# Nanobody variants against a putative pre-16S rRNA nuclease

The target is a putative pre-16S rRNA nuclease from Clostridia.

Target sequence: MRILGLDIGDKRIGLAVSDELGMTAQGSGTLERTNELQLDLQKLIAIIQEKGITKLVVGLPKNMNGTLGMQAQKVQDFVACLTEQCPVEVVYWDERLTTVAAHRALLEGDTSRRKRKKVVDQIAAVMILQAYLDSIK

Starting nanobody (sequential numbering, not an antibody scheme): QVQLQESGGGLVQAGGSLRLSCAASGYIDSNYLMGWYRQAPGKEREFVAAINWRGSPSYADSVKGRFTISRDNAKNTVYLQMNSLKPEDTAVYYCAAINIFTNDEKYWGQGTQVTVSS

The two are predicted to dock like this:
């Protein structure tokens, strides 16, 4: 049984995968999004199927006042399309649990290269997934 | 190294059908999507369809319901069945192997011409 952590953005999706015991999250790369939603979804479906993923933990970027903004809606819409084609359990993780949002802001402020942005997205996915795993221990 | 060879292109009347094949040589595993792109003169290459190792297909909206992608892993071959062809489907069709994890790793075939007469 493995759990996949997702940090879904407009240009990139950060990936993290749990160990088989569900104790630790490890970075699993970053998908560069395309202008073709169906290709983006197929890449994720391939990962879900090949890694034996049984649950998704998806970061949900709420506004600081707790409301669902445009980014959170985009994330939910993307996941809805994904689960229509690939039934899998989904848990949303509130990114306002400060560590993820603050860490991303600091890293993005210090990095200007595309390669560094992929690392930031992967780290965010690891933090989201690890926080979830810790919450259920 | 992966080499891809398309076949099955040609001239067909509107409403007709063609079946494209793409034979792969070299190592292809579950880390690759196989798919089809097309490029009409003066236009950018556009996505048509993709299929993963387990046979799960995806399609561009413009071809959904008319085109069917399938694969035979034993033959290392991917097929595109194109039905109800329209003149706007006229393009060079390229087979592609796309590494899911390595965004820079893509392999392309030489392309096969599909021409749909009105």
């Amino acid at each position: 049984m493995r759990i996949l952590g997702l940090d879904i953005g407009d240009k990139r999706i950060g990936l993290a995968v749990s160990d088989e015991l569900g104790m630790t999250a490890q970075g699993s790369g970053t998908l560069e999004r395309t202008n073709e939603l169906q290709l983006d979804l197929q890449k994720l479906i391939a990962i879900i199927q090949e890694k034996g993923i049984t649950k998704l933990v998806v970061g949900l970027p709420k506004n600081m006042n707790g409301t669902l903004g445009m980014q959170a809606q985009k994330v939910q819409d993307f996941v809805a399309c994904l689960t229509e084609q690939c039934p899998v359990e989904v848990v949303y993780w509130d990114e306002r649990l400060t560590t993820v949002a603050a860490h991303r802001a600091l890293l993005e402020g210090d990095t200007s290269r595309r390669k560094r942005k992929k690392v930031v997205d992967q780290i965010a996915a690891v933090m989201i997934l690890q926080a979830y795993l810790d919450s259920i221990k | 190294q992966v080499q891809l060879q398309e076949s099955g292109g040609g001239l067909v009347q509107a409403g007709g059908s063609l079946r494209l094949s793409c034979a792969a040589s070299g190592y292809i595993d579950s880390n690759y999507l196989m798919g089809w792109y097309r490029q009409a003169p003066g236009k950018e290459r556009e996505f048509v369809a993709a299929i993963n190792w387990r046979g799960s297909p995806s399609y561009a909206d413009s071809v959904k319901g008319r085109f069917t992608i399938s694969r035979d892993n034993a033959k290392n071959t991917v097929y595109l069945q194109m039905n109800s062809l329209k003149p706007e489907d006229t393009a060079v069709y390229y087979c592609a192997a796309i590494n899911i994890f390595t965004n820079d790793e893509k392999y392309w075939g030489q392309g096969t011409q599909v021409t749909v007469s009105s």

All structures and binding outcomes here are computed predictions, not experimental measurements.

## 1. Asn52Thr

The binder's Asn52, in CDR2, hydrogen-bonds to Gln42 and Gln49 on a target helix and rests against Gln42. With Asn52Thr, the binder is predicted to bind about as tightly as the parent, here the starting design. Threonine keeps the Gln49 bond and trades Gln42 for contact with the target's Ala46, which may roughly compensate. The parent stays.

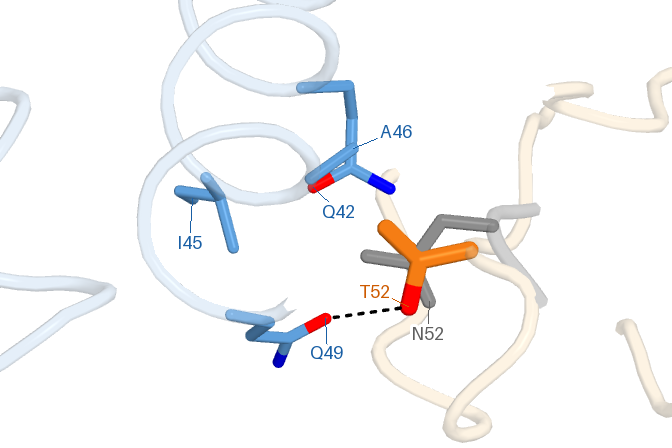
Asn52Thr beside target Gln42, Ala46 and Gln49, with the old side chain gray, the new one orange and target residues blue. In every panel, a dashed line is a polar contact in that particular model; the text goes by what most predictions agree on, which may be fewer bonds.

## 2. Asn52Tyr

Tyrosine replaces the same asparagine bridging the target's two glutamines. In this model, Asn52Tyr leaves the binder far worse at binding. No reliable pose emerges, perhaps because the ring is too large to sit so close to the helix. The change is dropped.

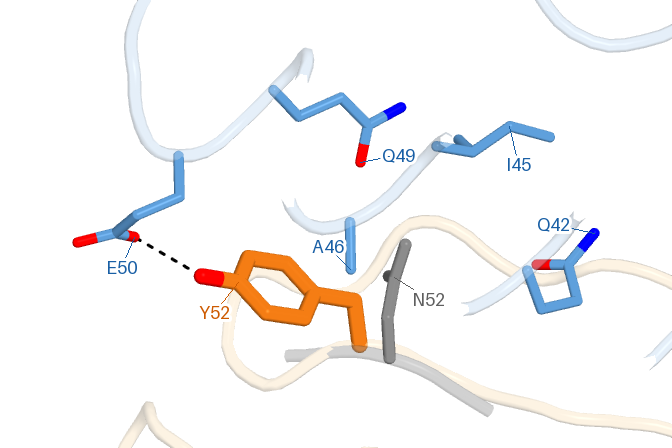
Asn52Tyr with target Gln42, Ala46 and Gln49.

## 3. Leu33Ile and Ile100Phe

Leu33 in CDR1 lies against the target's Gln42 and Lys43, and Ile100 in CDR3 against its Lys43, Ala46 and Ile47. With both changes in place, predicted engagement is much poorer than the parent's. The binder has no dependable placement. Earlier branching at 33 or extra bulk at 100 could spoil the fit, and neither is kept.

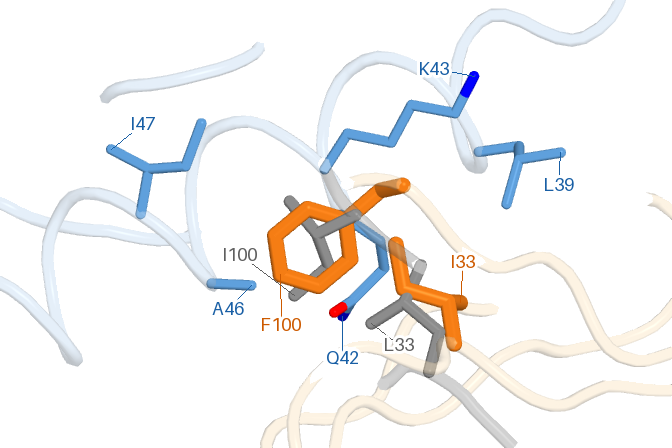
Leu33Ile and Ile100Phe with target Gln42, Lys43, Ala46 and Ile47.

## 4. Asp29Ser and Thr102Ser

Neither Asp29 in CDR1 nor Thr102 in CDR3 touches the target consistently. The variant shows improved predicted binding and becomes the parent. The serines make no steady contact either, and the target's Glu50 loses its packing with the binder's Ser30 and its salt bridge with Arg54. The contacts do not explain the gain.

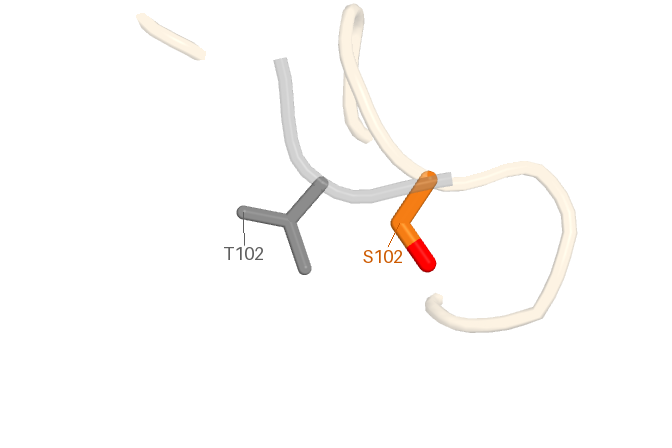
Thr102Ser, with no target residue close enough to draw.

## 5. Ile51Leu, Ser58Gln and Asn103Arg

In CDR2, Ile51 grazes the target's Gln42 and Ser58 hydrogen-bonds to it. Asn103 in CDR3 bonds to the target's Glu32 and Lys43. For this trio, the computed verdict is strongly unfavorable, and the model cannot settle on a pose. Glutamine may crowd the helix, or arginine may be repelled by Lys43, but the effects cannot be separated here. The parent stays.

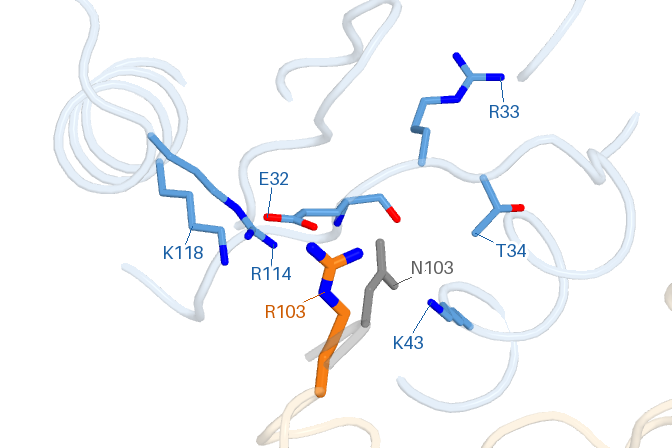
Asn103Arg, laid onto the parent's pose, with target Glu32, Lys43 and Arg114.

## 6. Ser56Gln and Ile98Tyr

Ser56 in CDR2 bonds to the target's Gln49 and, through a backbone hydrogen bond, to Gln42. Ile98 in CDR3 brushes the target's Leu39 and Lys43. With these changes, the binder is expected to bind far less tightly. No credible complex forms, possibly because the larger side chains lack room. Both are discarded.

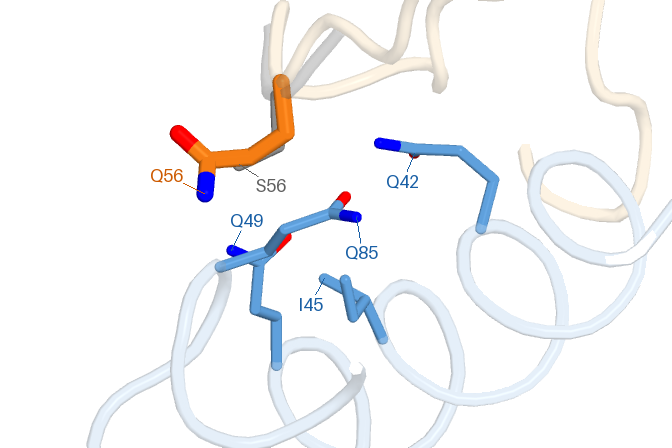
Ser56Gln with target Gln42, Ile45, Gln49 and Gln85.

## 7. Pro57Ala

Pro57 in CDR2 has only slight contact with the target's Gln42. In this model, Pro57Ala makes the nanobody a better binder, and it is carried forward. Alanine just brushes the target's Gln42 and Gln85, but its neighbors rearrange. Ser58 gains a hydrogen bond to Gln85, and Ser56 exchanges its two earlier bonds for a new one to Gln42, while Ser30 loses one to the target's Glu50. Removing proline's ring may let the loop settle more comfortably.

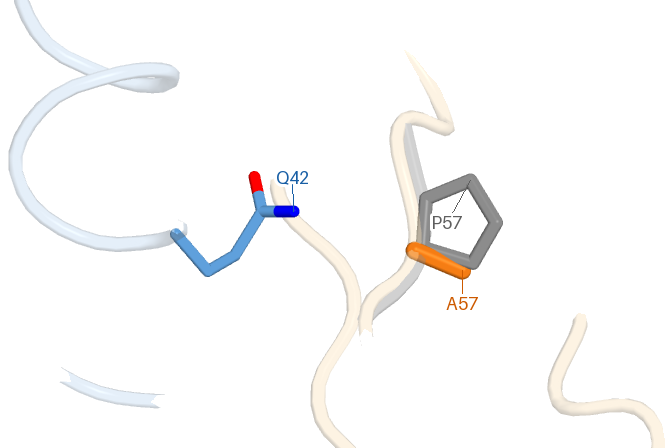
Pro57Ala with target Gln42.

## 8. Asn52Asp, Ile98Thr and Ile100Val

The binder's Asn52 bonds to the target's Gln42 and Gln49, Ile98 skims Leu39 and Lys43, and Ile100 sits against Lys43 and Ile47. With the three changes in place, the target is predicted to be engaged far worse. The pose is undetermined. Aspartate adds charge and cannot donate hydrogen bonds as asparagine does, which is one possible cause. The set is dropped.

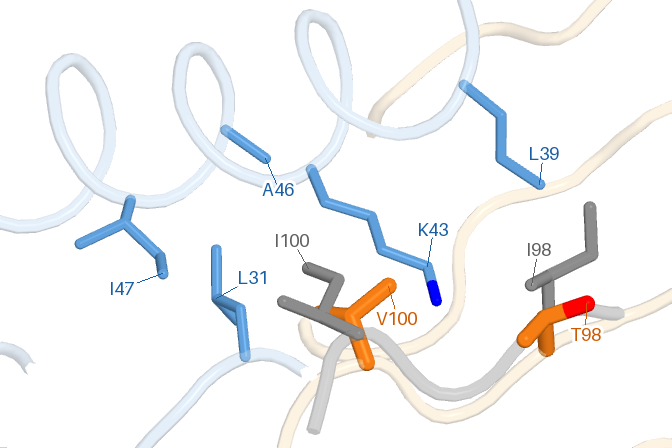
Ile98Thr and Ile100Val, laid onto the parent's pose, with target Leu39, Lys43 and Ile47.

## 9. Asn52Thr and Arg54Tyr

Asn52 links the target's Gln42 and Gln49, and nearby Arg54 in CDR2 leans on Gln49. The variant shows sharply reduced predicted binding and is set aside. Tyr54 lies against the target's Gln49 and Glu50 and hydrogen-bonds to Glu50, while Thr52 lacks the Gln42 bond. That loss may outweigh the new contacts, though the pair cannot show which change is responsible.

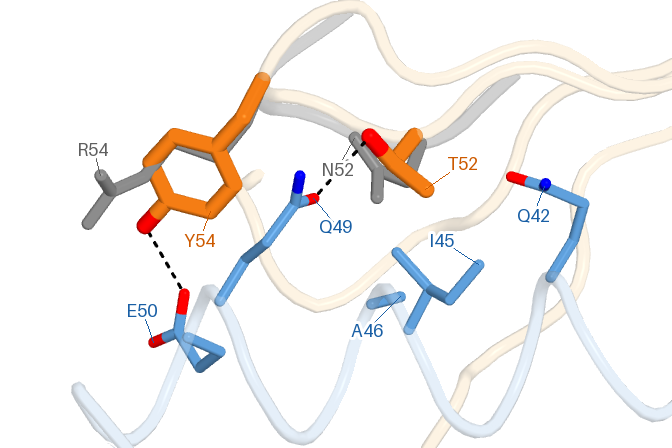
Asn52Thr and Arg54Tyr with target Gln42, Gln49 and Glu50.

## 10. Leu33Met and Ser56Asn

The binder's Leu33 covers the target's Gln42 and Lys43, and its Ser56 bonds to Gln42. For this pair, the modelled verdict is very unfavorable. No trustworthy pose is found. Both changes alter side chains beside Gln42, so either might disturb the fit there. The parent stays.

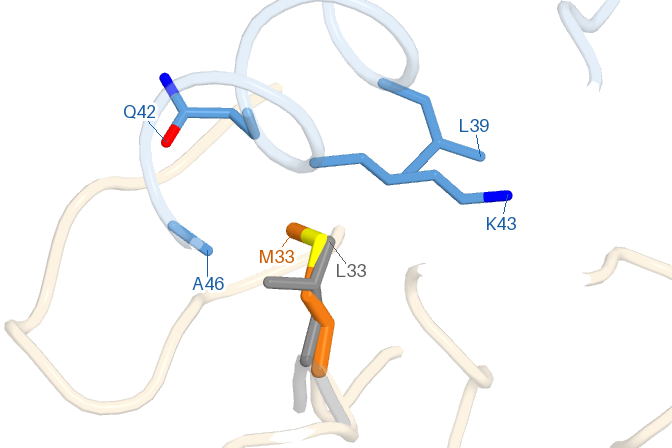
Leu33Met with target Leu39, Gln42, Lys43 and Ala46.

## 11. Ser58Gln

The binder's Ser58 touches the target's Gln38 and hydrogen-bonds to Gln42 and Gln85. With Ser58Gln alone, the binder is predicted to bind much less tightly. Glutamine reaches the target's Ile45 and the backbone of Gln42, and the pose shifts. Framework Phe47 leaves the target's Glu36 and Leu39 for Gln42, and Leu33 loses the target's Lys43. The longer side chain seems to displace the binder, which could also account for variant 5. Serine stays.

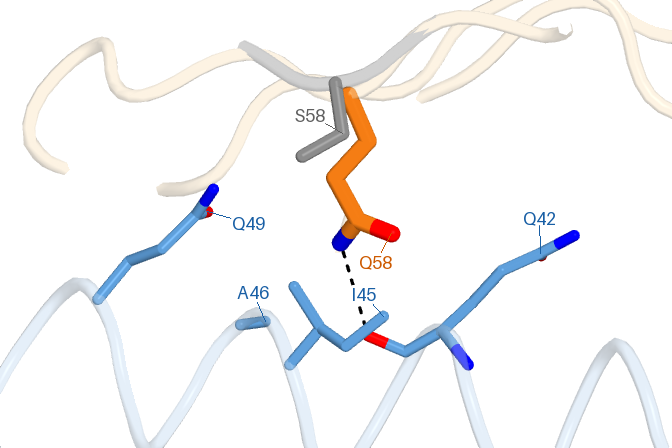
Ser58Gln, with the parent laid onto the new pose, beside target Gln42, Ile45 and Gln49.

## 12. Asn52Thr

This change is now made alone in the Ala57 parent, where Asn52 bonds to the target's Gln42 and Gln49 and touches Ala46. In this model, it leaves the binder far worse at binding and is dropped. Threonine keeps Gln49 and Ala46 but loses Gln42. Unlike in variant 1, asparagine already has the Ala46 contact, so threonine may offer nothing in return. This change alone could explain variant 9.

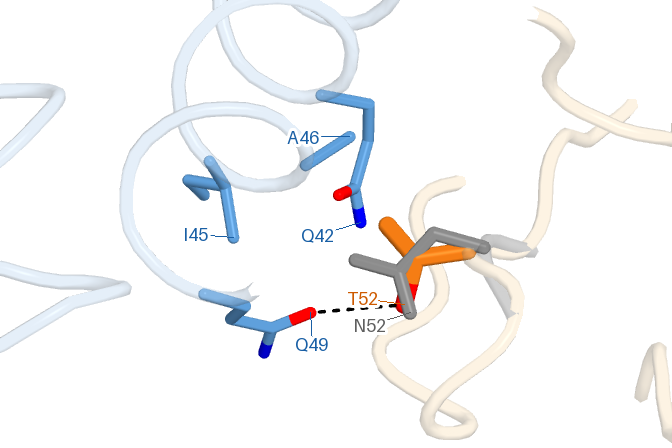
Asn52Thr with target Gln42, Ile45, Ala46 and Gln49.

## 13. Arg54Tyr, Ile100Val and Lys106Asn

The binder's Arg54 rests on the target's Gln49, and Ile100 on Lys43 and Ile47. Lys106 in CDR3 has no stable contact. With all three changes in place, predicted engagement is better, and the variant becomes the parent.

Tyr54 adds packing and a hydrogen bond at the target's Glu50, Val100 keeps isoleucine's partners, and Asn106 makes no steady contact. The binder's Ser30 also bonds to Glu50, Ile98 meets the target's Leu39, and Asn99 forms a backbone bond to Lys43, although Phe101 loses the target's Leu31. Fuller coverage of the helix plausibly helps, but no single change can take the credit.

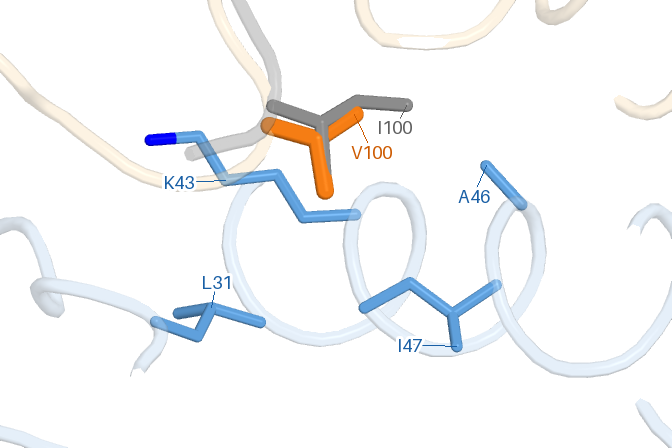
Ile100Val with target Leu31, Lys43, Ala46 and Ile47.

## 14. Tyr59Arg

Tyr59 in CDR2 only grazes the target's Gln38. The Tyr59Arg variant shows essentially unchanged predicted binding. Arginine makes the same marginal contact, suggesting that this position contributes little. The parent stays.

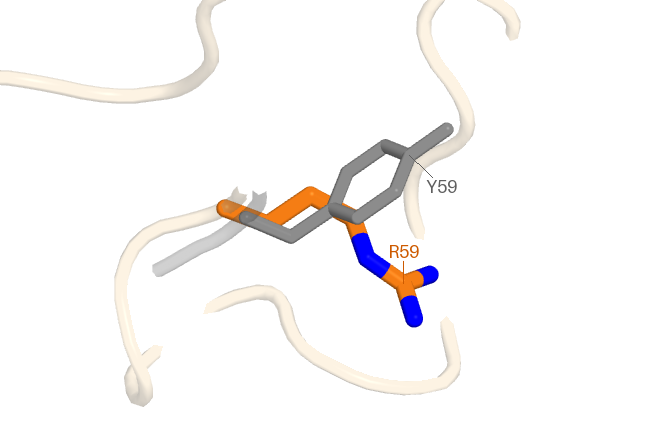
Tyr59Arg, with no target residue close enough to draw.

## 15. Asp104Tyr

Asp104 in CDR3 forms a salt bridge with the target's Arg114 but also sits near its like-charged Glu32. For Asp104Tyr, the computed verdict is unfavorable. Tyrosine only brushes Glu32, and the salt bridge is gone. The binder's Phe101 and Asn103 lose their backbone bonds to Glu32, and Phe101 leaves the target's Leu15. Aspartate probably holds the loop against this strand, outweighing the repulsion, and it is retained.

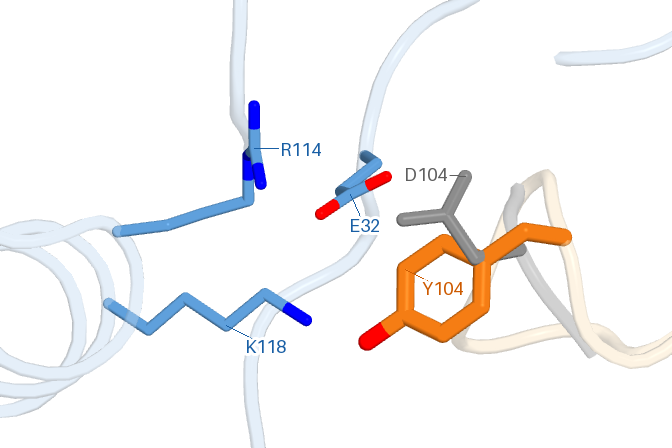
Asp104Tyr with target Glu32, Arg114 and Lys118.

## 16. Leu33Phe, Tyr54Phe and Tyr59Asn

The binder's Leu33 contacts the target's Gln42 and Lys43, Tyr54 lies on Gln49 and bonds to Glu50, and Tyr59 skims Gln38. With these changes, the binder is expected to bind less tightly. Phe33 additionally reaches the target's Leu39 and Ala46, and Asn59 stays marginal. Phe54 keeps its packing but has no hydroxyl for Glu50. The binder's Ser30 and Asn52 also lose their bonds to Glu50 and Gln42, respectively. Extra packing apparently cannot replace these polar links, and the parent stays.

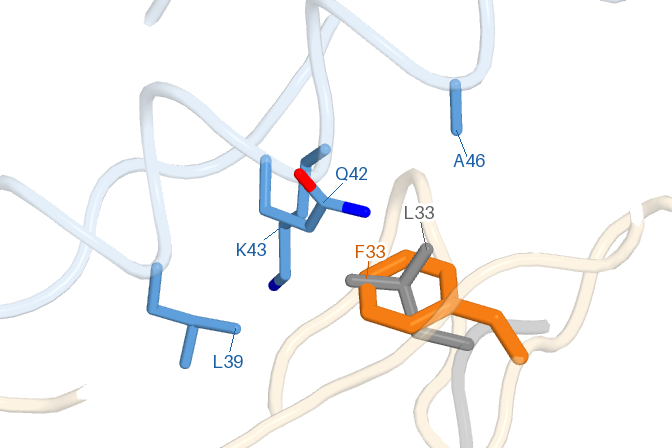
Leu33Phe with target Leu39, Gln42, Lys43 and Ala46.

## 17. Leu33Ser and Ser56Glu

The binder's Leu33 lies across the target's Gln42 and Lys43, while Ser56 bonds to Gln42. In this model, the pair leaves the binder much worse at binding, with no convincing pose. Serine would remove nonpolar packing and glutamate would add length and charge, so either may be responsible. Neither is kept.

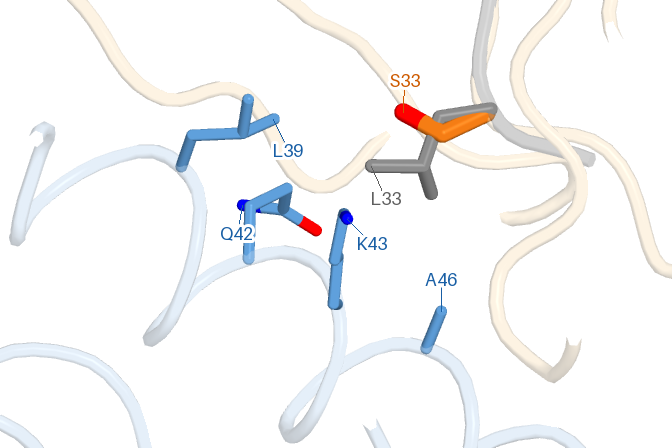
Leu33Ser, laid onto the parent's pose, with target Leu39, Gln42, Lys43 and Ala46.

## 18. Asn52Thr

In the Tyr54 parent, Asn52 still bonds to the target's Gln42 and Gln49. With Asn52Thr in place, predicted engagement is worse. Threonine touches Gln42 and Ala46 but bonds only to Gln49. It seems unable to bridge both glutamines, and the extra packing falls short in this parent. Asparagine stays.

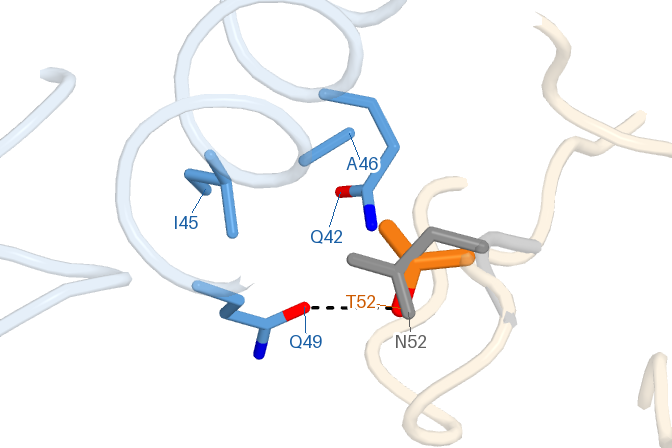
Asn52Thr with target Gln42, Ala46 and Gln49.

## What the predictions favor

The best design is variant 13, which carries Asp29Ser, Arg54Tyr, Pro57Ala, Ile100Val, Thr102Ser and Lys106Asn. It is predicted to bind far better than the starting nanobody, with a confidently modelled interface.

Final sequence: QVQLQESGGGLVQAGGSLRLSCAASGYISSNYLMGWYRQAPGKEREFVAAINWYGSASYADSVKGRFTISRDNAKNTVYLQMNSLKPEDTAVYYCAAINVFSNDENYWGQGTQVTVSS

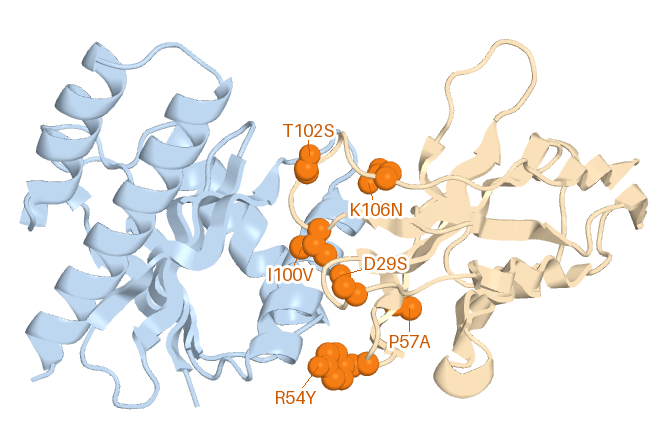
The final complex, with the target pale blue, the binder pale orange and side chains that differ from the start as orange spheres.

The predictions favor compact polar residues facing the target helix around Gln42. In the binder, Asn52 bridges the target's Gln42 and Gln49, with serines at 56 and 58 also bonding to Gln42 and alanine preferred over proline between them. Tyr54 and Ser30 supply hydrogen bonds to the target's Glu50, though tyrosine's benefit is never isolated.

Nonpolar binder residues cover the rest of the helix: Leu33 on Gln42 and Lys43, Phe47 and Ile98 on Leu39, and Val100 and Phe101 on Ile47. CDR3 also makes backbone bonds to the target's Glu32, apparently supported by the salt bridge from the binder's Asp104 to the target's Arg114.

The models argue against replacing the binder's Asn52, lengthening Ser58 or giving up the charge at 104. Every variant altering Leu33 or Ser56 also fares worse, although always with other changes present. Position 59 tolerates arginine without a predicted gain.